# A nanobody against the helical face of an anti-sigma factor

The nanobody covers a helical surface on an anti-sigma factor from Actinomycetota, where a run of acidic side chains lies beside nonpolar ones.

Target sequence: MDEVKLTLPATPDFIRLARLTASGLASRMGFTVDEVEDLRLAIDELCFALTGNPPPSGTVELRYQLDGGALVIEGVGHFNGKASLPLTLTDLSERILDALVDEHELLADSGEPRFRLLKNRHTTA

Starting nanobody: DVQLVESGGGLVQPGGSLRLSCAASGFTSSLYVMGWFRQAPGKEREFIGAIILSRGTTFYAVSVKGRFTISRDNSKNTLYLQMNSLRPEDTAVYYCAAGDVLPGFRPEYFDYWGQGTLVTVSS

Co-folded model of the target and the binder:
């Protein structure tokens, strides 16, 4: 099981690296162009849920796990002065994620909000 | 450089139907998402629905789910909003929007907007 870790400032400019990393890994795993696009959109949704706009100061830690035909991505927010954050996904964001990935989860707790997503590669010939 | 032009707005009675059109022109090959928003006087712009162009997957706000349908005509670069079972609270200016992949279809992330078309639902 291969794993890639990425720690980024919690700013929109650096979130672009999270998408690029996911795209590169998914492409190496044989995900289709559409599946890579699904992952990009899903990561944008979940990272926005962690950081909001404007984002707090701090970092986002991402872990990418390549497990057979699945890509699992986890993100943890390490934010300074953690005040009120979105505690749940909006109904729209839930429906977007349901359409794009196979599993998703957002957990907001007292100091380290986090997410997890999983997308299976479709093994069609 | 994309232009969006809405049409089809008008006055309709409660329970009626109306179809809005959004014609896209210019450099449309760069678009990934198109959608509809509405704004009633004194209110913030509200998301209505969107389509991811590559997959054709549609999403709808809860307030319109089951009543409104988004479709497109790829040969004419036209997005449609079919509105059924209209209610007075659907009265608003309806805007077509388009752009790249956008988190949560938030209006501040859409690059292109039409001028809007007025829909009035009143007896």
């Amino acid at each position: 099981m291969d794993e890639v870790k990425l720690t980024l400032p919690a700013t929109p400019d650096f979130i672009r690296l999270a998408r690029l990393t996911a795209s590169g890994l998914a492409s190496r795993m044989g995900f289709t162009v559409d599946e890579v696009e699904d992952l990009r959109l899903a990561i944008d949704e979940l990272c926005f849920a962690l950081t909001g706009n404007p984002p707090p100061s701090g970092t986002v830690e991402l872990r990418y796990q390549l497990d057979g035909g699945a890509l699992v991505i986890e993100g943890v927010g390490h934010f300074n002065g953690k005040a009120s954050l979105p505690l749940t996904l909006t109904d729209l964001s839930e429906r977007i994620l349901d359409a794009l990935v196979d599993e998703h989860e957002l957990l907001a707790d007292s100091g380290e909000p986090r997410f997890r997503l999983l997308k299976n590669r479709h093994t069609t010939a | 450089d994309v232009q969006l032009v809405e049409s089809g707005g008008g006055l309709v009675q409660p329970g009626g139907s109306l179809r809005l059109s959004c014609a896209a022109s210019g450099f449309t090959s760069s678009l990934y998402v198109m959608g509809w928003f509405r704004q009633a006087p004194g209110k913030e712009r509200e998301f209505i629905g969107a389509i991811i162009l590559s997959r054709g997957t549609t999403f709808y706000a809860v307030s319109v789910k089951g009543r409104f349908t988004i479709s497109r005509d790829n040969s004419k670069n036209t997005l449609y909003l079919q509105m059924n079972s209209l209610r007075p609270e659907d009265t608003a200016v309806y805007y077509c929007a388009a752009g790249d992949v956008l988190p949560g279809f938030r209006p501040e992330y859409f690059d292109y907007w039409g001028q809007g078309t007025l829909v009035t639902v009143s007896s």

Numbering is sequential along each chain and follows no antibody scheme. The target's acidic run includes E37, D38, D44 and E45, and its nonpolar residues include L41, F48, L92, I96 and A99.

All structures and mutation effects described here come from computation, with no experimental measurement. Each candidate is compared with the parent sequence, meaning the best design up to that point, and mutations are always in the nanobody.

## CDR3 near target D44 and F48

What does R106F do? It is predicted to impair binding. The arginine rests against target F48, whereas the phenylalanine only grazes target T90. Nanobody V101 also leaves target L41, and gains elsewhere, including a hydrogen bond from nanobody Y32 to target R40, apparently do not compensate.

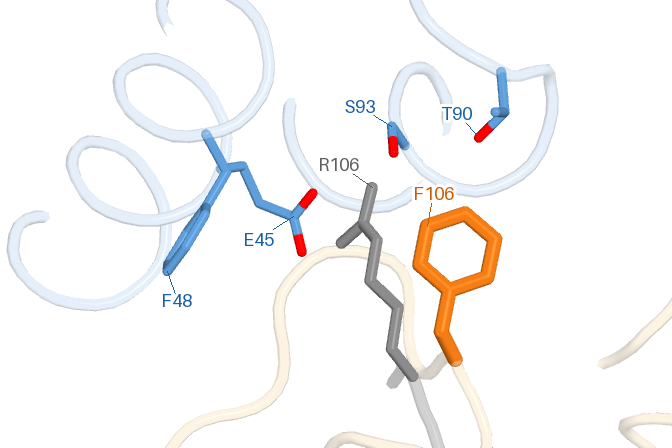
R106F near target E45, F48, T90 and S93, with the old side chain gray, the new one orange and target residues blue. These views use one predicted model apiece and draw its polar contacts as dashes; the description keeps to bonds found in a majority of the models.

How does P103R fare? This mutation is predicted to be strongly deleterious. The proline lies against target D44, and with arginine the nanobody cannot be placed reliably. A positive charge might seem suited to an acidic neighbor, but the long side chain may not fit here.

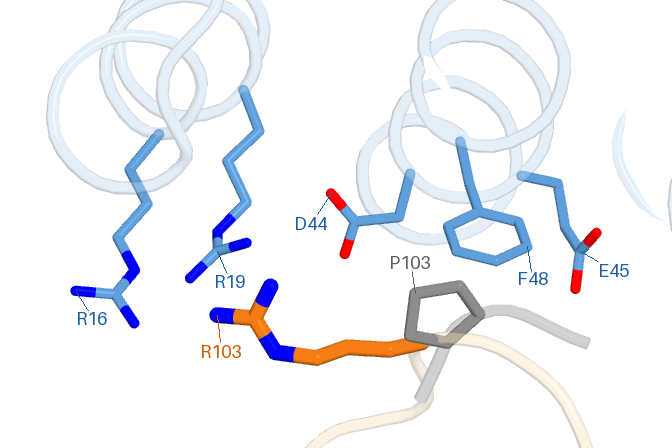
P103R with target R16, R19, D44, E45 and F48.

What happens with Y109N? Binding is predicted to be severely impaired, and no dependable pose emerges. The tyrosine makes only marginal contact with target F48, so direct contacts do not explain so large an effect.

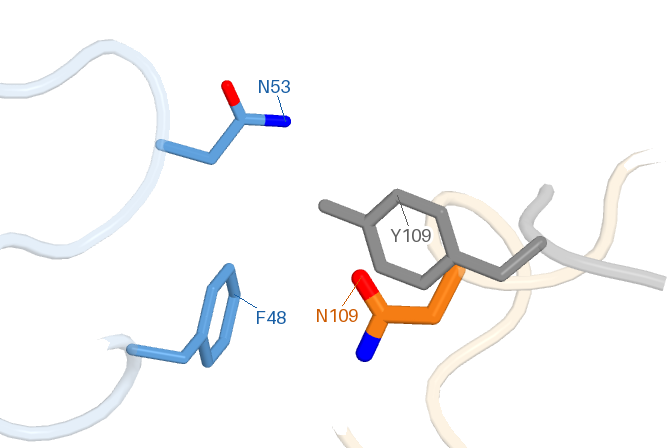
Y109N beside target F48 and N53.

## CDR1 and the base of CDR3

What comes of Y32R+Y109H? The pair is predicted to improve binding, and this candidate becomes the parent sequence. Nanobody Y32 leans on target E37, while R32 forms a salt bridge with it, though close to the like charge of target R40. Nanobody H109 settles against target F48, which the tyrosine hardly reaches. Either change could help, and neither can be credited alone.

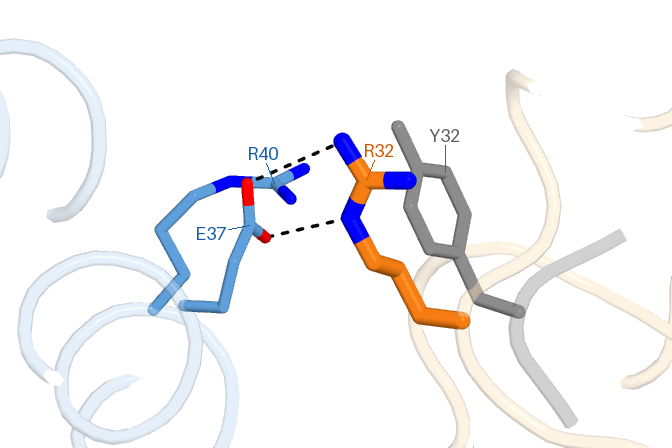
Y32R with target E37 and R40.

## The middle of CDR3

How does L102P compare? It is predicted to be beneficial and is carried forward. The leucine merely brushes target E45, but the proline nestles against target L41 and I96. Its ring probably covers these nonpolar side chains while restricting the loop's backbone.

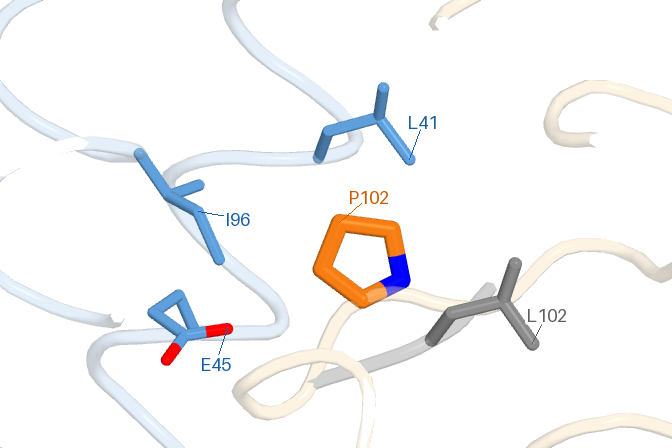
L102P among target L41, E45 and I96.

What is the effect of F105Y? It is predicted to impair binding greatly. Phenylalanine contacts target L92 and I96, whereas tyrosine keeps only I96, and nanobody P102 loses its hold on target L41 and I96. The added hydroxyl may be hard to accommodate in this nonpolar setting, shifting the loop.

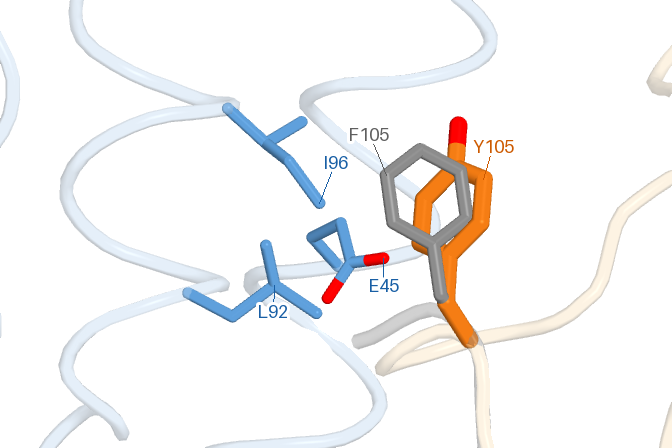
F105Y with target E45, L92 and I96.

What about F105I? This candidate is predicted to be strongly deleterious and yields no trustworthy pose. Isoleucine is nonpolar too, which suggests that target L92 and I96 call for the reach or flat shape of the phenyl ring as well.

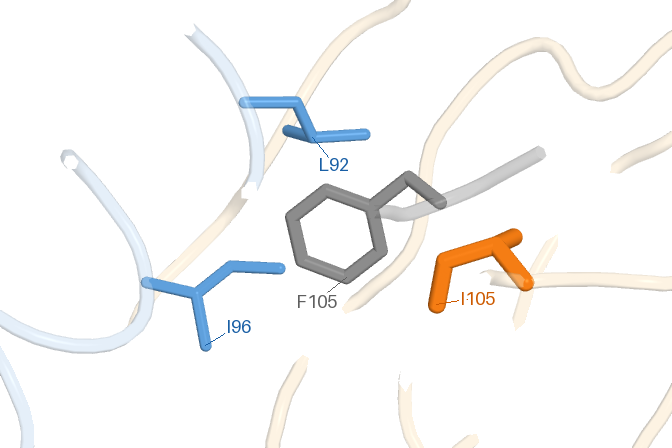
F105I beside target L92 and I96.

How does P102W turn out? It is predicted to impair binding severely. The proline's contacts with target L41 and I96 give way to a faint touch on target E45. Tryptophan is probably too bulky for the same space.

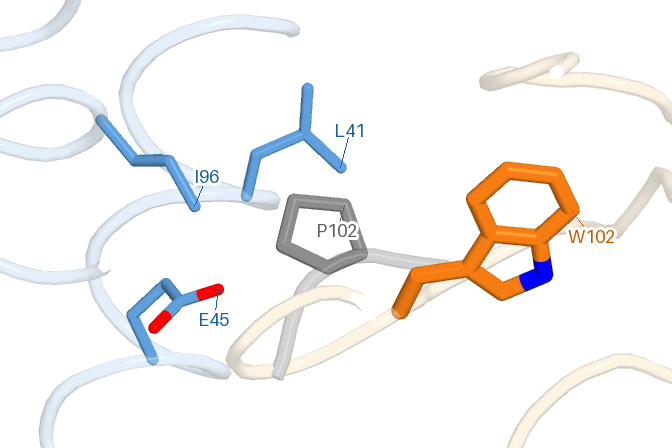
P102W near target L41, E45 and I96.

What does P103A change? The mutation is predicted to be deleterious. In the current parent sequence, this proline sits against target F48. Alanine trades that contact for a backbone hydrogen bond to target E45, which seems a poor exchange for the ring's packing and stiffness.

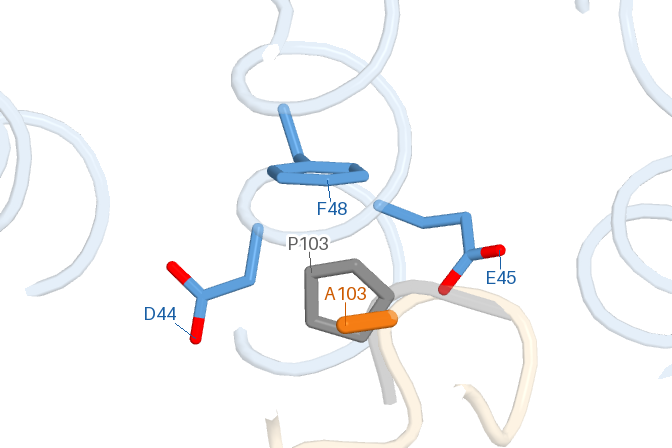
P103A with target D44, E45 and F48.

Where does P102Y stand? It is predicted to impair binding. Tyrosine retains contact with target L41 but loses target I96. That partial fit may explain why it is less damaging than tryptophan.

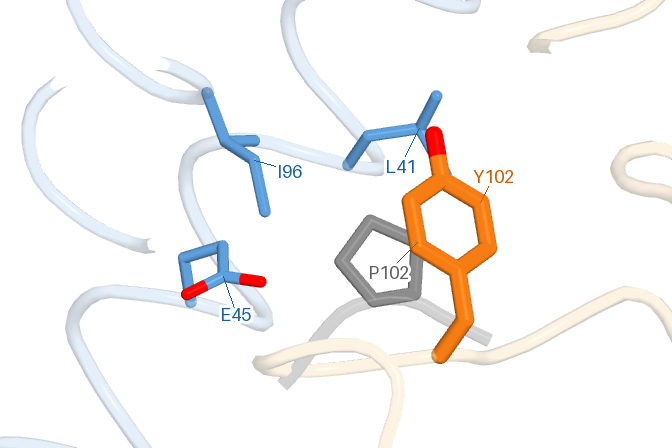
P102Y alongside target L41, E45 and I96.

## CDR2 and CDR3 across the helices

What follows from R55I? It is predicted to improve binding and joins the parent sequence. The arginine's salt bridge with target D38 is replaced by nonpolar contact with target A99. Nanobody I52 now meets target L100, nanobody S54 meets target D34, and nanobody R32 moves its salt bridge from target E37 to D34, escaping target R40.

A backbone hydrogen bond from nanobody Y60 to target R95 is lost. Broader packing and reduced repulsion plausibly outweigh the polar contacts given up.

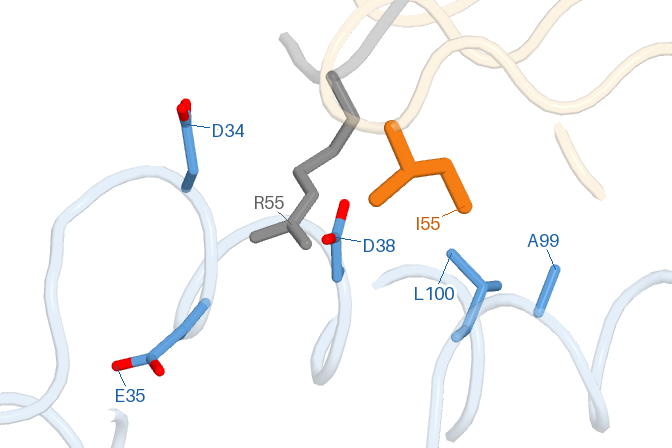
R55I with target D34, E35, D38, A99 and L100.

How does V101W perform? It is predicted to be highly deleterious. Valine scarcely reaches target L41, while tryptophan presses on target L41, D44 and E45, and nanobody D100 gains a salt bridge with target R19. However, the contacts of nanobody R32 and S54 with target D34, and of nanobody I52 with target L100, disappear. The large ring may gain its local contacts by displacing the other loops.

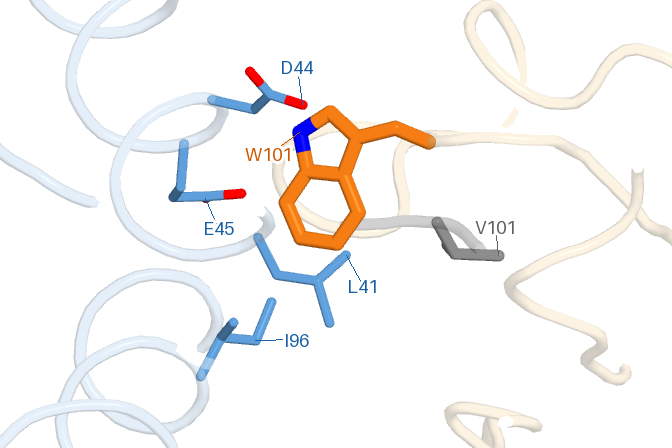
V101W among target L41, D44, E45 and I96.

What results from S54R+F59N? Together they are predicted to impair binding greatly, leaving no reliable placement. In the parent sequence, S54 touches target D34 and hydrogen-bonds to target D38, while F59 lies across target L92, R95 and I96. Crowding at the serine's site, loss of the aromatic surface, or both could be responsible.

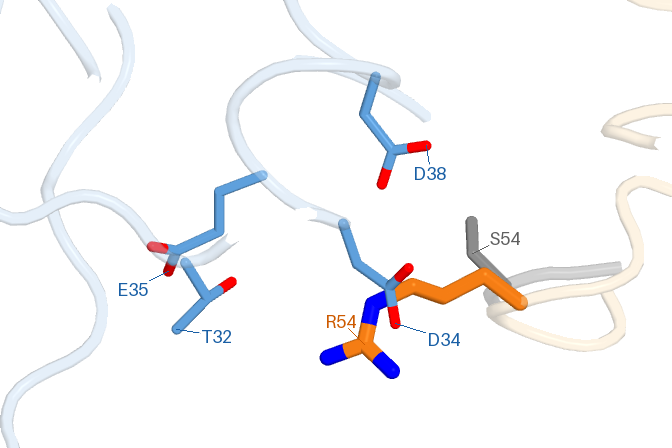
S54R laid onto the parent sequence's pose, with target T32, D34, E35 and D38.

What does P102G bring? A large impairment of binding is predicted. Glycine gives up target L41 and I96 and only skims target E45, while nanobody R32 returns to target E37 and R40. Since both smaller and larger residues do worse here, proline's particular shape and rigidity probably matter.

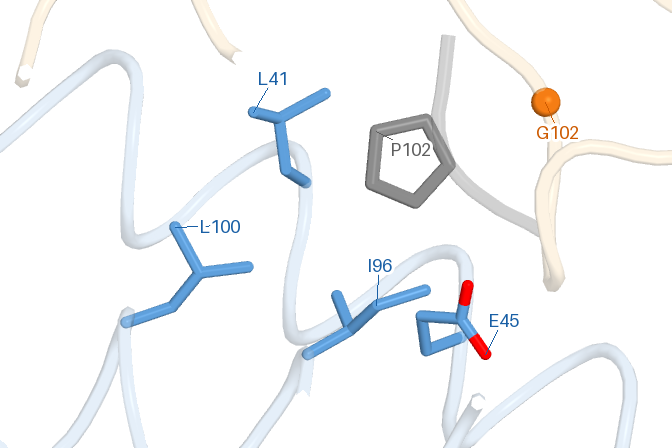
P102G with target L41, E45, I96 and L100.

How does F105K behave? It is predicted to be strongly deleterious, and the complex has no convincing arrangement. Lysine would put a charge where the phenyl ring covers target L92 and I96, and these side chains offer little to replace the water around a charged group.

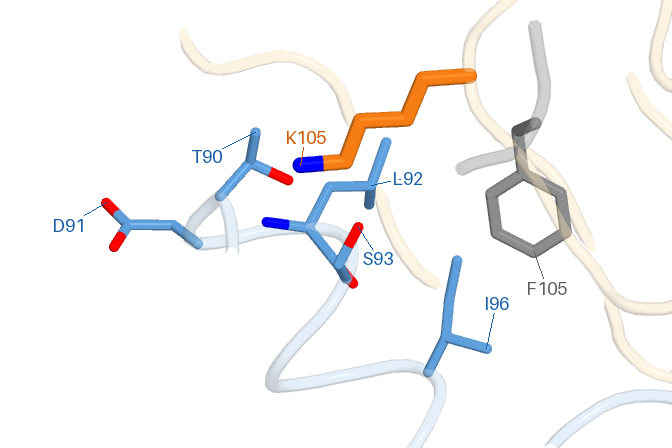
F105K laid onto the parent sequence's pose, with target T90, D91, L92, S93 and I96.

## The whole interface

The best design carries Y32R+R55I+L102P+Y109H. It is predicted to bind far better than the starting nanobody, with moderate confidence in the modelled interface.

Its sequence: DVQLVESGGGLVQPGGSLRLSCAASGFTSSLRVMGWFRQAPGKEREFIGAIILSIGTTFYAVSVKGRFTISRDNSKNTLYLQMNSLRPEDTAVYYCAAGDVPPGFRPEHFDYWGQGTLVTVSS

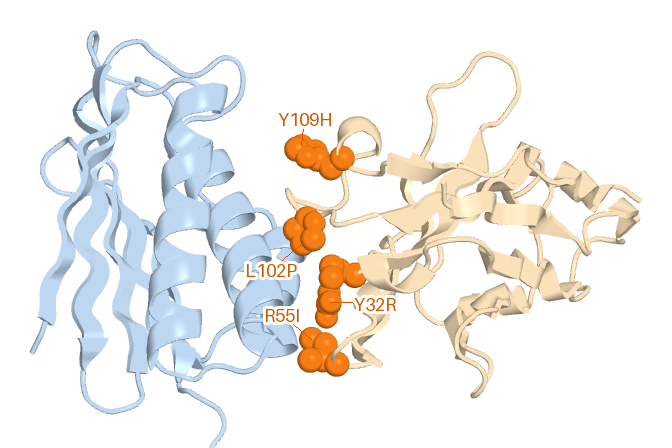
The final complex, with the target pale blue, the nanobody pale orange and side chains that differ from the start as orange spheres.

What does this target want from a binder? The predictions favor closely fitted nonpolar rings at the center: nanobody P102 against target L41 and I96, P103 against target D44 and F48, and F105 against target L92 and I96. In CDR2 they favor isoleucine over arginine at position 55, next to target A99, with nanobody I52 and F59 extending the nonpolar contact.

Polar groups serve the target's charged residues. In the best model, nanobody R32 pairs with target D34 and nanobody D100 with target R40, while nanobody S54 and the G104 backbone hydrogen-bond to target D38 and E45, respectively. None of these interactions is tested in isolation. Beside target F48, arginine is preferred to phenylalanine at nanobody position 106.

In the nanobody, the predictions argue against tryptophan at 101, replacing either central proline, adding a hydroxyl, branching or charge at 105, and asparagine at 109. They favor mutations that let the loops fit together, since a new hydrogen bond or salt bridge can accompany a worse design when other contacts are lost.